Biochemist: The target is a Spirochaetota protein containing a phenylalanyl tRNA synthetase beta chain core domain: MIYNYLGSRKDYIDRMNISGEDVIRISNPMTENFEYVRPSTLSCLLQSESVSSKAPYPHRLFEVGKVAFINPEENYGSSTRQRMGFLSSHPVADYNELAGLVSAVLYYLGKDYAVEDADDPRFLPGRQARVMVDGKGIGVFGEVHPQVLENWGITMPCAAGELDLEAIL

The starting design is a 76-residue minibinder: GRFKLTYKKNKEQEIDIGGYKIEIYQTPDSVRIMMTGSSDPSYVAIKIIMFILRIILKNKDDDDDDDEIVIDIIIP

A model of the two together, with the target as the first chain:
């Protein structure tokens, strides 16, 4: 069994170029490799991409699964959400490809949405967007930041995104 | 060519079709699909996304391990 829900600080925080202040830490971990609850599907997709360089390009990875993060506004101090993540890796992977995927998903689900500029450290500045449904940010997509790619040892361009399925299903 | 992609809960599979390799992985908390290949029609990516969404809707019924979800994929 692969435990994608639990992982390391390195994989879930450091490699993802985030501060980690809202990432849930387990108080008595079996090992440091299972110390944190995944805050996003994107780290798991990047991990899979990082060991896939021998497979023929393009690569397209998709995941649906649970993530969790600290949220002081919740009754139990955290939120658990069902997310869909997606990643594309090939020489010309870009923002427009992911904008097209997001558009297609929300169209098939019958959801009106807007995009806003985003400042997410996991993505390249100026090549990312927040997905807005009913006035709430329910997703993000863009070109993966070069520092994140370097942290995972990935040399091929990647574009990726994540949607909160509980907000759109 | 026309190809059938089948999902059964709690099964892992690998399918080689039409210049694509499609791998499906499951954990207690997620379903992951990796698609690799020498051609790249974006409608296949959309079909894979819709397939994943149907899996999620089916898995809201945790009592039914024998159910299948099937889609047809057409690769030119």
């Amino acid at each position: 069994m692969i435990y994608n829900y639990l992982g390391s600080r390195k994989d879930y925080i450091d490699r993802m170029n985030i501060s980690g202040e809202d990432v849930i830490r387990i108080s008595n971990p079996m090992t440091e490799n299972f110390e944190y609850v995944r805050p996003s599907t994107l780290s798991c997709l990047l991990q899979s991409e990082s060991v896939s360089s021998k497979a023929p390009y393009p690569h397209r990875l998709f995941e649906v699964g649970k993530v969790a993060f600290i949220n002081p506004e919740e009754n139990y101090g955290s939120s658990t959400r069902q997310r869909m993540g997606f990643l594309s890796s090939h020489p010309v992977a870009d923002y427009n490809e992911l904008a097209g995927l997001v558009s297609a998903v929300l169209y098939y689900l019958g959801k009106d949405y807007a995009v806003e500029d985003a400042d997410d450290p996991r993505f390249l500045p100026g090549r990312q967007a927040r997905v807005m449904v009913d006035g709430k940010g329910i997703g993000v997509f863009g070109e993966v930041h070069p520092q994140v790619l370097e942290n995972w040892g990935i040399t091929m361009p990647c574009a990726a995104g994540e949607l909160d399925l509980e907000a759109i299903l | 060519g026309r190809f059938k992609l089948t999902y059964k809960k709690n099964k892992e599979q690998e399918i080689d079709i039409g210049g694509y390799k499609i791998e499906i992985y499951q954990t207690p908390d997620s379903v992951r699909i990796m698609m690799t290949g020498s051609s790249d029609p974006s409608y296949v990516a959309i079909k894979i996304i819709m397939f994943i969404l149907r899996i999620i809707l089916k898995n809201k019924d945790d009592d039914d391990d024998d159910d299948e979800i099937v889609i047809d994929i057409i690769i030119p």

How do they meet?

Structural biologist: The structures and binding effects here all come from computation rather than measurement. The binder's fourth strand pairs with a target strand, its V31, I33 and M35 making backbone hydrogen bonds to the target's V64, F62 and R60. The binder's S30 and R32 engage the target's E63, while its helix lies over a hydrophobic patch that includes the target's F62, M84, L101, V105 and Y108. Each mutant is compared with the parent sequence, meaning the best design so far.

Biochemist: Is M34N/I49M/L53N bad news for binding?

Structural biologist: Yes, predicted binding suffers. In the parent sequence, M34 on the strand rests against the target's L61. On the binder's helix, I49 sits among the target's F62, M84, L101 and V105, and L53 meets the target's M84 and L109. The mutant cannot be placed reliably, so its contacts are unknown. Polar asparagines probably suit these greasy surfaces poorly, but no single substitution can be blamed.

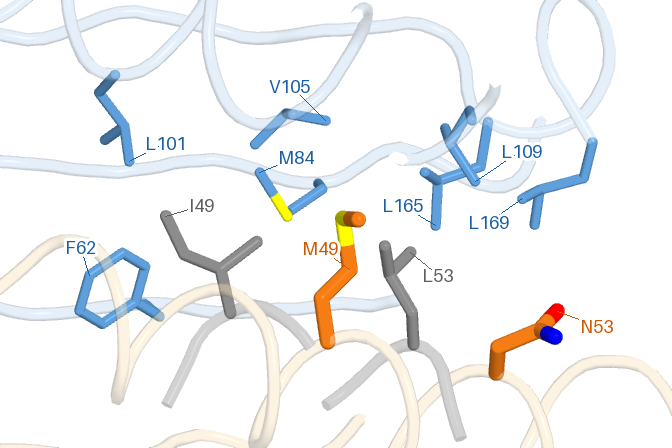
Binder substitutions I49M and L53N near target F62, M84, L101, V105 and L109, with old side chains gray, new ones orange and target residues blue. Each close-up shows one of several predicted models, with close polar atoms joined by dashes; the description keeps to bonds found in a majority of the models.

Biochemist: Does G37D/I48V retain, exceed or fall short of the binding of the parent sequence?

Structural biologist: It is predicted to fall short. The binder's G37, in the loop after the pairing strand, makes a backbone hydrogen bond to the target's P56, and its helical I48 touches the target's F62. No dependable arrangement emerges for the mutant. Aspartate may restrict a turn that glycine allows, or the shorter valine may cover less surface.

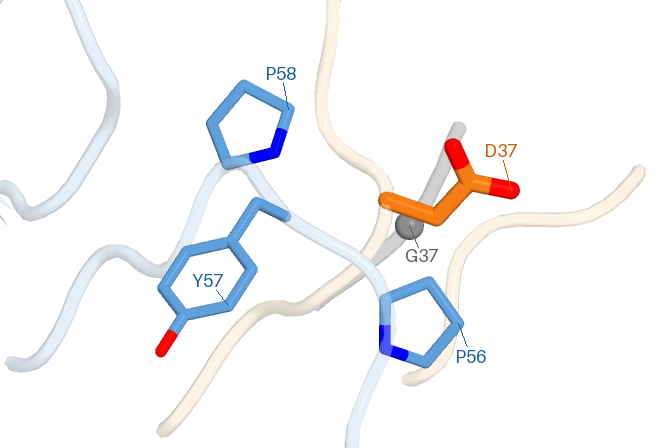
Binder substitution G37D beside target P56, Y57 and P58.

Biochemist: Tell me whether S30V/R32L/S39A affects binding.

Structural biologist: It seems to: modelled binding weakens. On the binder's strand, S30 hydrogen-bonds to the target's E63, while R32 forms a salt bridge with that glutamate and hydrogen bonds to the target's N4 and S48. The binder's loop residue S39 only grazes the target's P58. The mutant's placement is uncertain, but valine and leucine side chains cannot make those polar bonds, which may explain the loss.

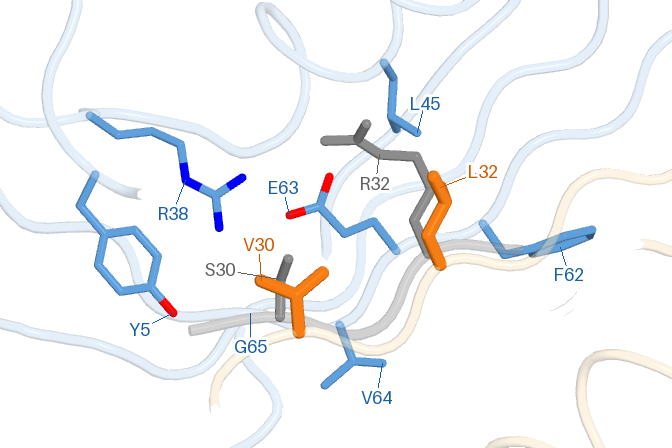
Binder substitutions R32L and S30V with target Y5, R38, L45 and E63.

Biochemist: After V31L, how well does this binder bind?

Structural biologist: Better than before, by prediction, so this becomes the parent sequence. Leucine keeps the strand's backbone bond to the target's V64. Elsewhere, the binder's I56 gains contact with the target's L169, and its R32 is no longer near the target's like-charged R38. The binder also gives up D29's backbone bond to target K66 and L53's contact with target M84. The larger side chain may adjust how the binder settles, though its own contacts don't explain the gain.

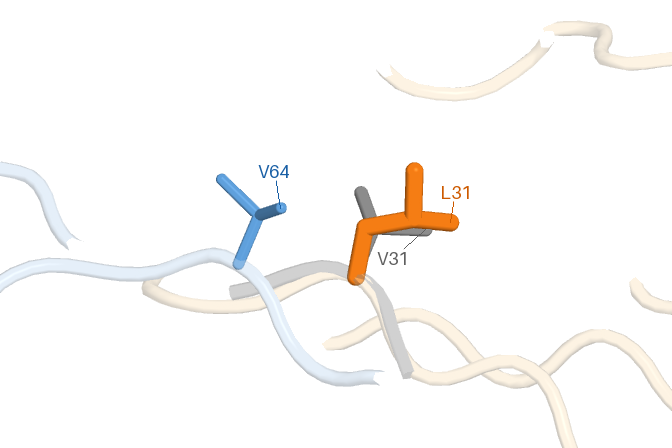
Binder substitution V31L next to target V64.

Biochemist: Would you call M35F/I48W better, worse or a tie?

Structural biologist: Far worse, in the predictions. The binder's M35 lies along the target's R60 as well as bonding to its backbone, and its I48 contacts the target's F62 in the starting design. The mutant has no trustworthy bound structure. Two bulky aromatics might crowd the space where the binder's strand and helix meet the target.

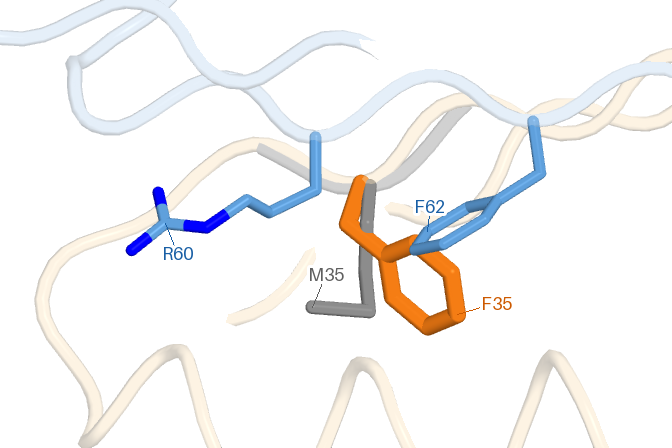
Binder substitution M35F with target R60 and F62.

Biochemist: Does R32K/I33R spell trouble for binding?

Structural biologist: Yes, computed binding drops sharply. In the parent sequence, R32 bonds to the target's S48 and E63, and I33 pairs with the backbone of the target's F62. Where the mutant sits is unclear. Lysine keeps the charge but has less reach and fewer hydrogen-bonding options, while arginine at 33 probably brings a charge into hydrophobic surroundings. Either could contribute.

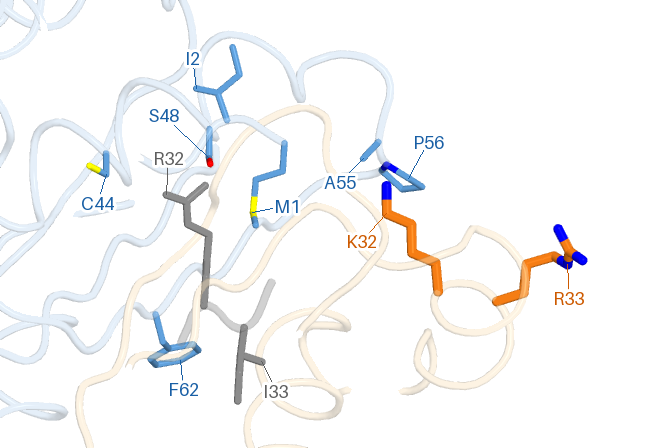
Binder substitutions I33R and R32K, laid onto the earlier design's pose, with target C44, S48 and F62.

Biochemist: Does T36Y/I56Y match, beat or trail the parent sequence?

Structural biologist: It beats it in predicted binding, and both substitutions carry forward. At the end of the binder's strand, Y36 keeps threonine's contacts with the target's A55 and H59, adds the target's P56, and hydrogen-bonds to the target's S52. On the binder's helix, Y56 keeps target L169 and trades target V64 for Q82 and L165. The binder's D29 also gains a backbone bond and a salt bridge to the target's K66. Tyrosine's broad ring and polar tip plausibly suit these partly polar sites, but neither substitution is tested alone.

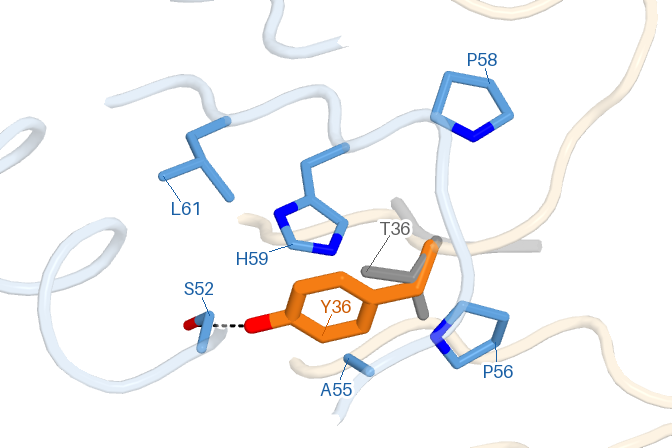
Binder substitution T36Y among target S52, A55, P56 and H59.

Biochemist: Does S30L make a difference to binding?

Structural biologist: Apparently so: predicted binding weakens. Leucine still touches the target's E63 but cannot supply serine's hydrogen bond. The binder's D29 loses both links to the target's K66, although its R54 gains a hydrogen bond to the target's Y108. A greasy side chain beside a carboxylate is probably a poor exchange, and it may disturb the adjoining loop.

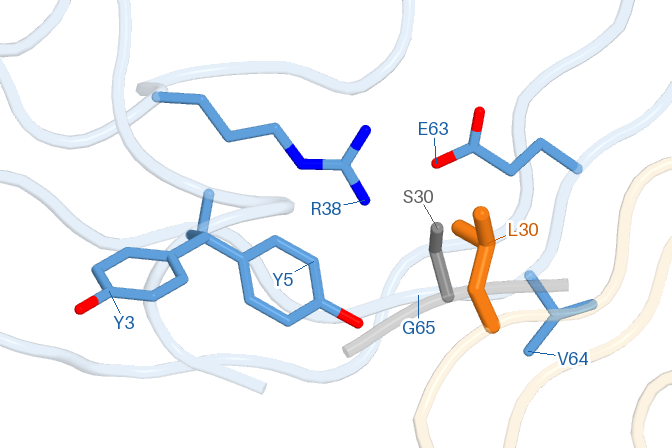
Binder substitution S30L near target Y5, R38, E63 and V64.

Biochemist: How well does it bind with M34K/M35H?

Structural biologist: Less well than before, the predictions suggest. The binder's K34 keeps methionine's contact with the target's L61 and hydrogen-bonds to the target's S48, but the binder's R32 loses its bond to that serine. The binder's H35 preserves the backbone pairing with target R60 without methionine's side-chain contact. One hydrogen bond seems merely to replace another while some packing is lost.

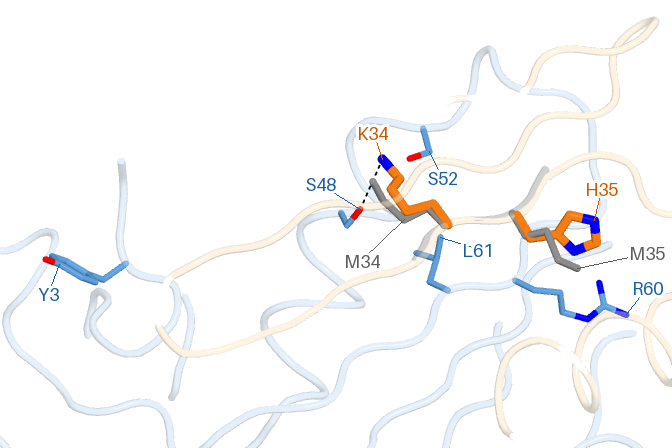
Binder substitutions M35H and M34K with target S48, S52, R60 and L61.

Biochemist: Better, worse or a tie for M35H/I48V?

Structural biologist: Worse, as modelled. The binder's H35 retains both backbone bonding and packing with the target's R60, and its V48 still reaches the target's F62. The target's V64 gains contact with binder Y56 and loses packing with binder L31. These contacts don't explain the decline. Both substitutions also occur in earlier mutants with weaker predictions, but never alone.

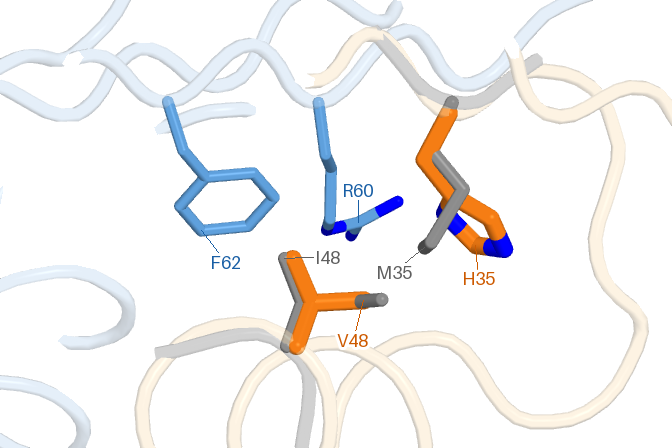
Binder substitutions M35H and I48V beside target R60 and F62.

Biochemist: Frankly, is P28K/A45F/F51E bad news?

Structural biologist: No, good news: predicted binding rises, and this is the new parent sequence. On the binder's helix, A45 touches only the target's F62, whereas F45 spans the target's R60, L61 and F62. Binder I33 gains packing with target F62, and binder I46 with target L101. Around the start of the pairing strand some contacts go, including binder S30's packing against target E63. Binder positions 28, in a loop, and 51, in the helix, make no consistent target contact before or after. Phenylalanine filling spare room is a plausible explanation, but the gain belongs to all three together.

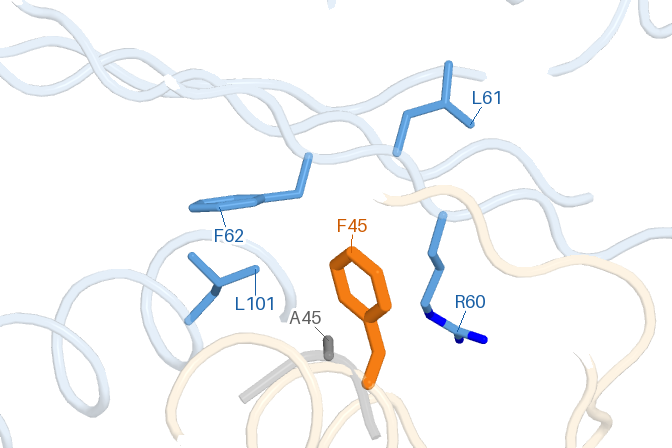
Binder substitution A45F with target R60, L61, F62 and L101.

Biochemist: Does S42E retain that binding, exceed it or fall short?

Structural biologist: It is expected to fall far short. The binder's S42, early in the helix, sits against the target's E97. Glutamate there reaches the target's R60 but also puts its negative charge near that same E97. Repulsion between the carboxylates is the likely cause, perhaps compounded by the extra bulk.

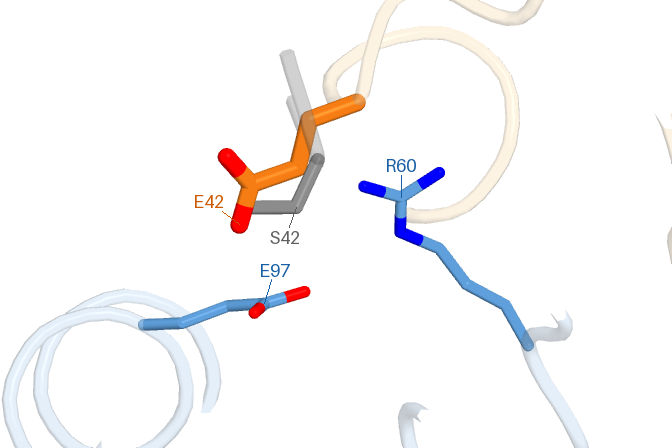
Binder substitution S42E with target R60 and E97.

Biochemist: Is binding affected by S30L/S42E/I49S?

Structural biologist: It seems so: computed binding weakens greatly, and the binder shifts position. Its L30 contacts the target's E63, whereas S30 in the current parent sequence only brushes the target's V64. Binder E42 has no stable partner, losing serine's contact with target E97. Binder S49 gives up isoleucine's hold on target F62 and just skims target L169. The binder's I33, F45 and I46 each lose packing too, so the hydrophobic center probably loosens.

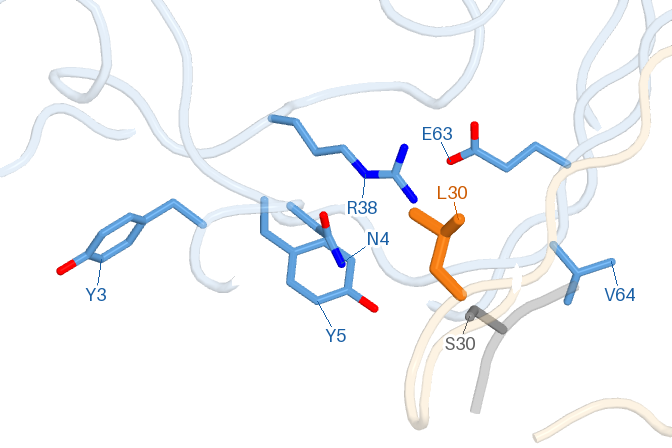
Binder substitution S30L among target N4, Y5, E63 and V64.

Biochemist: After R32W/S39A/M50I, how good is binding?

Structural biologist: Much poorer than before, by prediction. The binder's W32 spreads over the target's C44, L45, S48 and E63 but lacks arginine's hydrogen bond to that serine. Binder A39 lightly brushes target R60, where the original serine has no lasting contact, and I50 on the binder's helix keeps methionine's contacts with target V105 and Y108. Losing arginine's polar tip, or putting a beta-branched residue in the helix, may outweigh the added contacts.

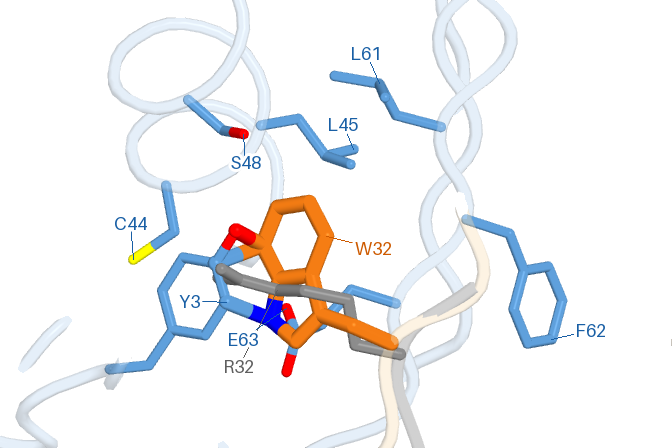
Binder substitution R32W near target C44, L45, S48 and E63.

Biochemist: Tag S30L/M35H as better, worse or a tie.

Structural biologist: Worse, in the predictions. Binder L30 again meets target E63 in place of serine's faint touch on target V64, and binder H35 keeps the backbone bond to target R60. New contacts appear elsewhere, but the binder's I33, F45 and L57 lose packing against the target's F62, R60 and L169, respectively. The cost may therefore be indirect.

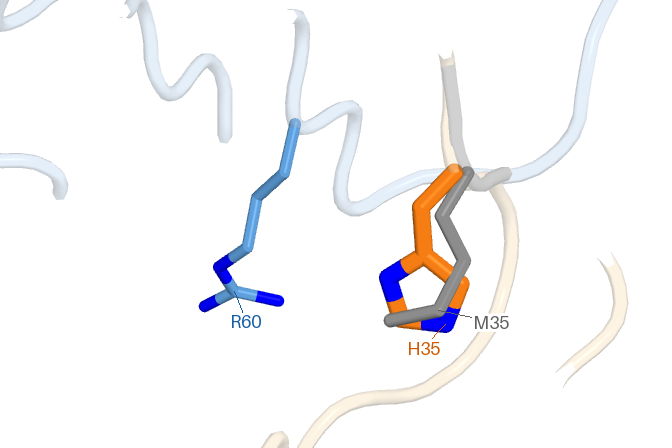
Binder substitution M35H beside target R60.

Biochemist: Which design comes out best overall?

Structural biologist: The one carrying P28K/V31L/T36Y/A45F/F51E/I56Y, which has a confidently modelled interface and far better predicted binding than the start: GRFKLTYKKNKEQEIDIGGYKIEIYQTKDSLRIMMYGSSDPSYVFIKIIMEILRIYLKNKDDDDDDDEIVIDIIIP

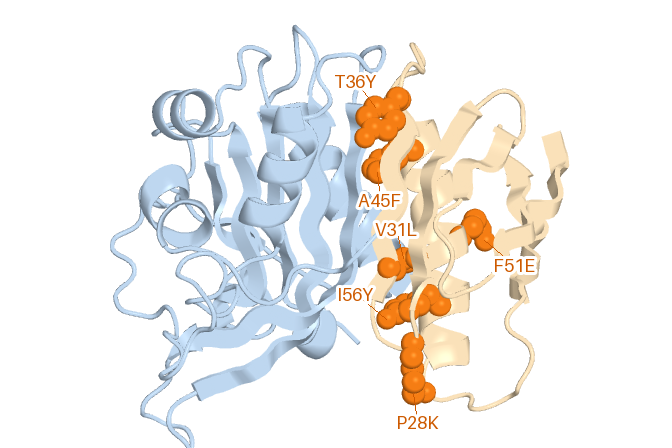
The whole final complex, with the target pale blue, the binder pale orange and side chains that differ from the start as orange spheres.

Biochemist: So what does this target want from a binder?

Structural biologist: The predictions favor a strand whose positions 31, 33 and 35 pair with the backbone of the target's V64, F62 and R60. Along that binder strand they favor serine at 30, leucine at 31, arginine at 32 toward the target's S48, isoleucine at 33, methionines at 34 and 35, and tyrosine at 36 against the target's A55, P56 and H59, followed by glycine.

On the binder's helix, they favor hydrophobic F45, I46, I49, M50 and L53 over the target's F62, L101, A104, V105 and Y108, with small, neutral S42 beside the target's E97. Tyrosine at binder position 56 belongs to a favored pair, though it is not among the final contacts. Only V31L is an isolated gain, so preferences drawn from combined substitutions are less certain.

The clearest things to avoid in the binder are glutamate at 42 and leucine at 30. More tentatively, the predictions disfavor replacing R32, putting polar side chains at 33, 34, 49 or 53, placing rings at 35, and changing the size of I48.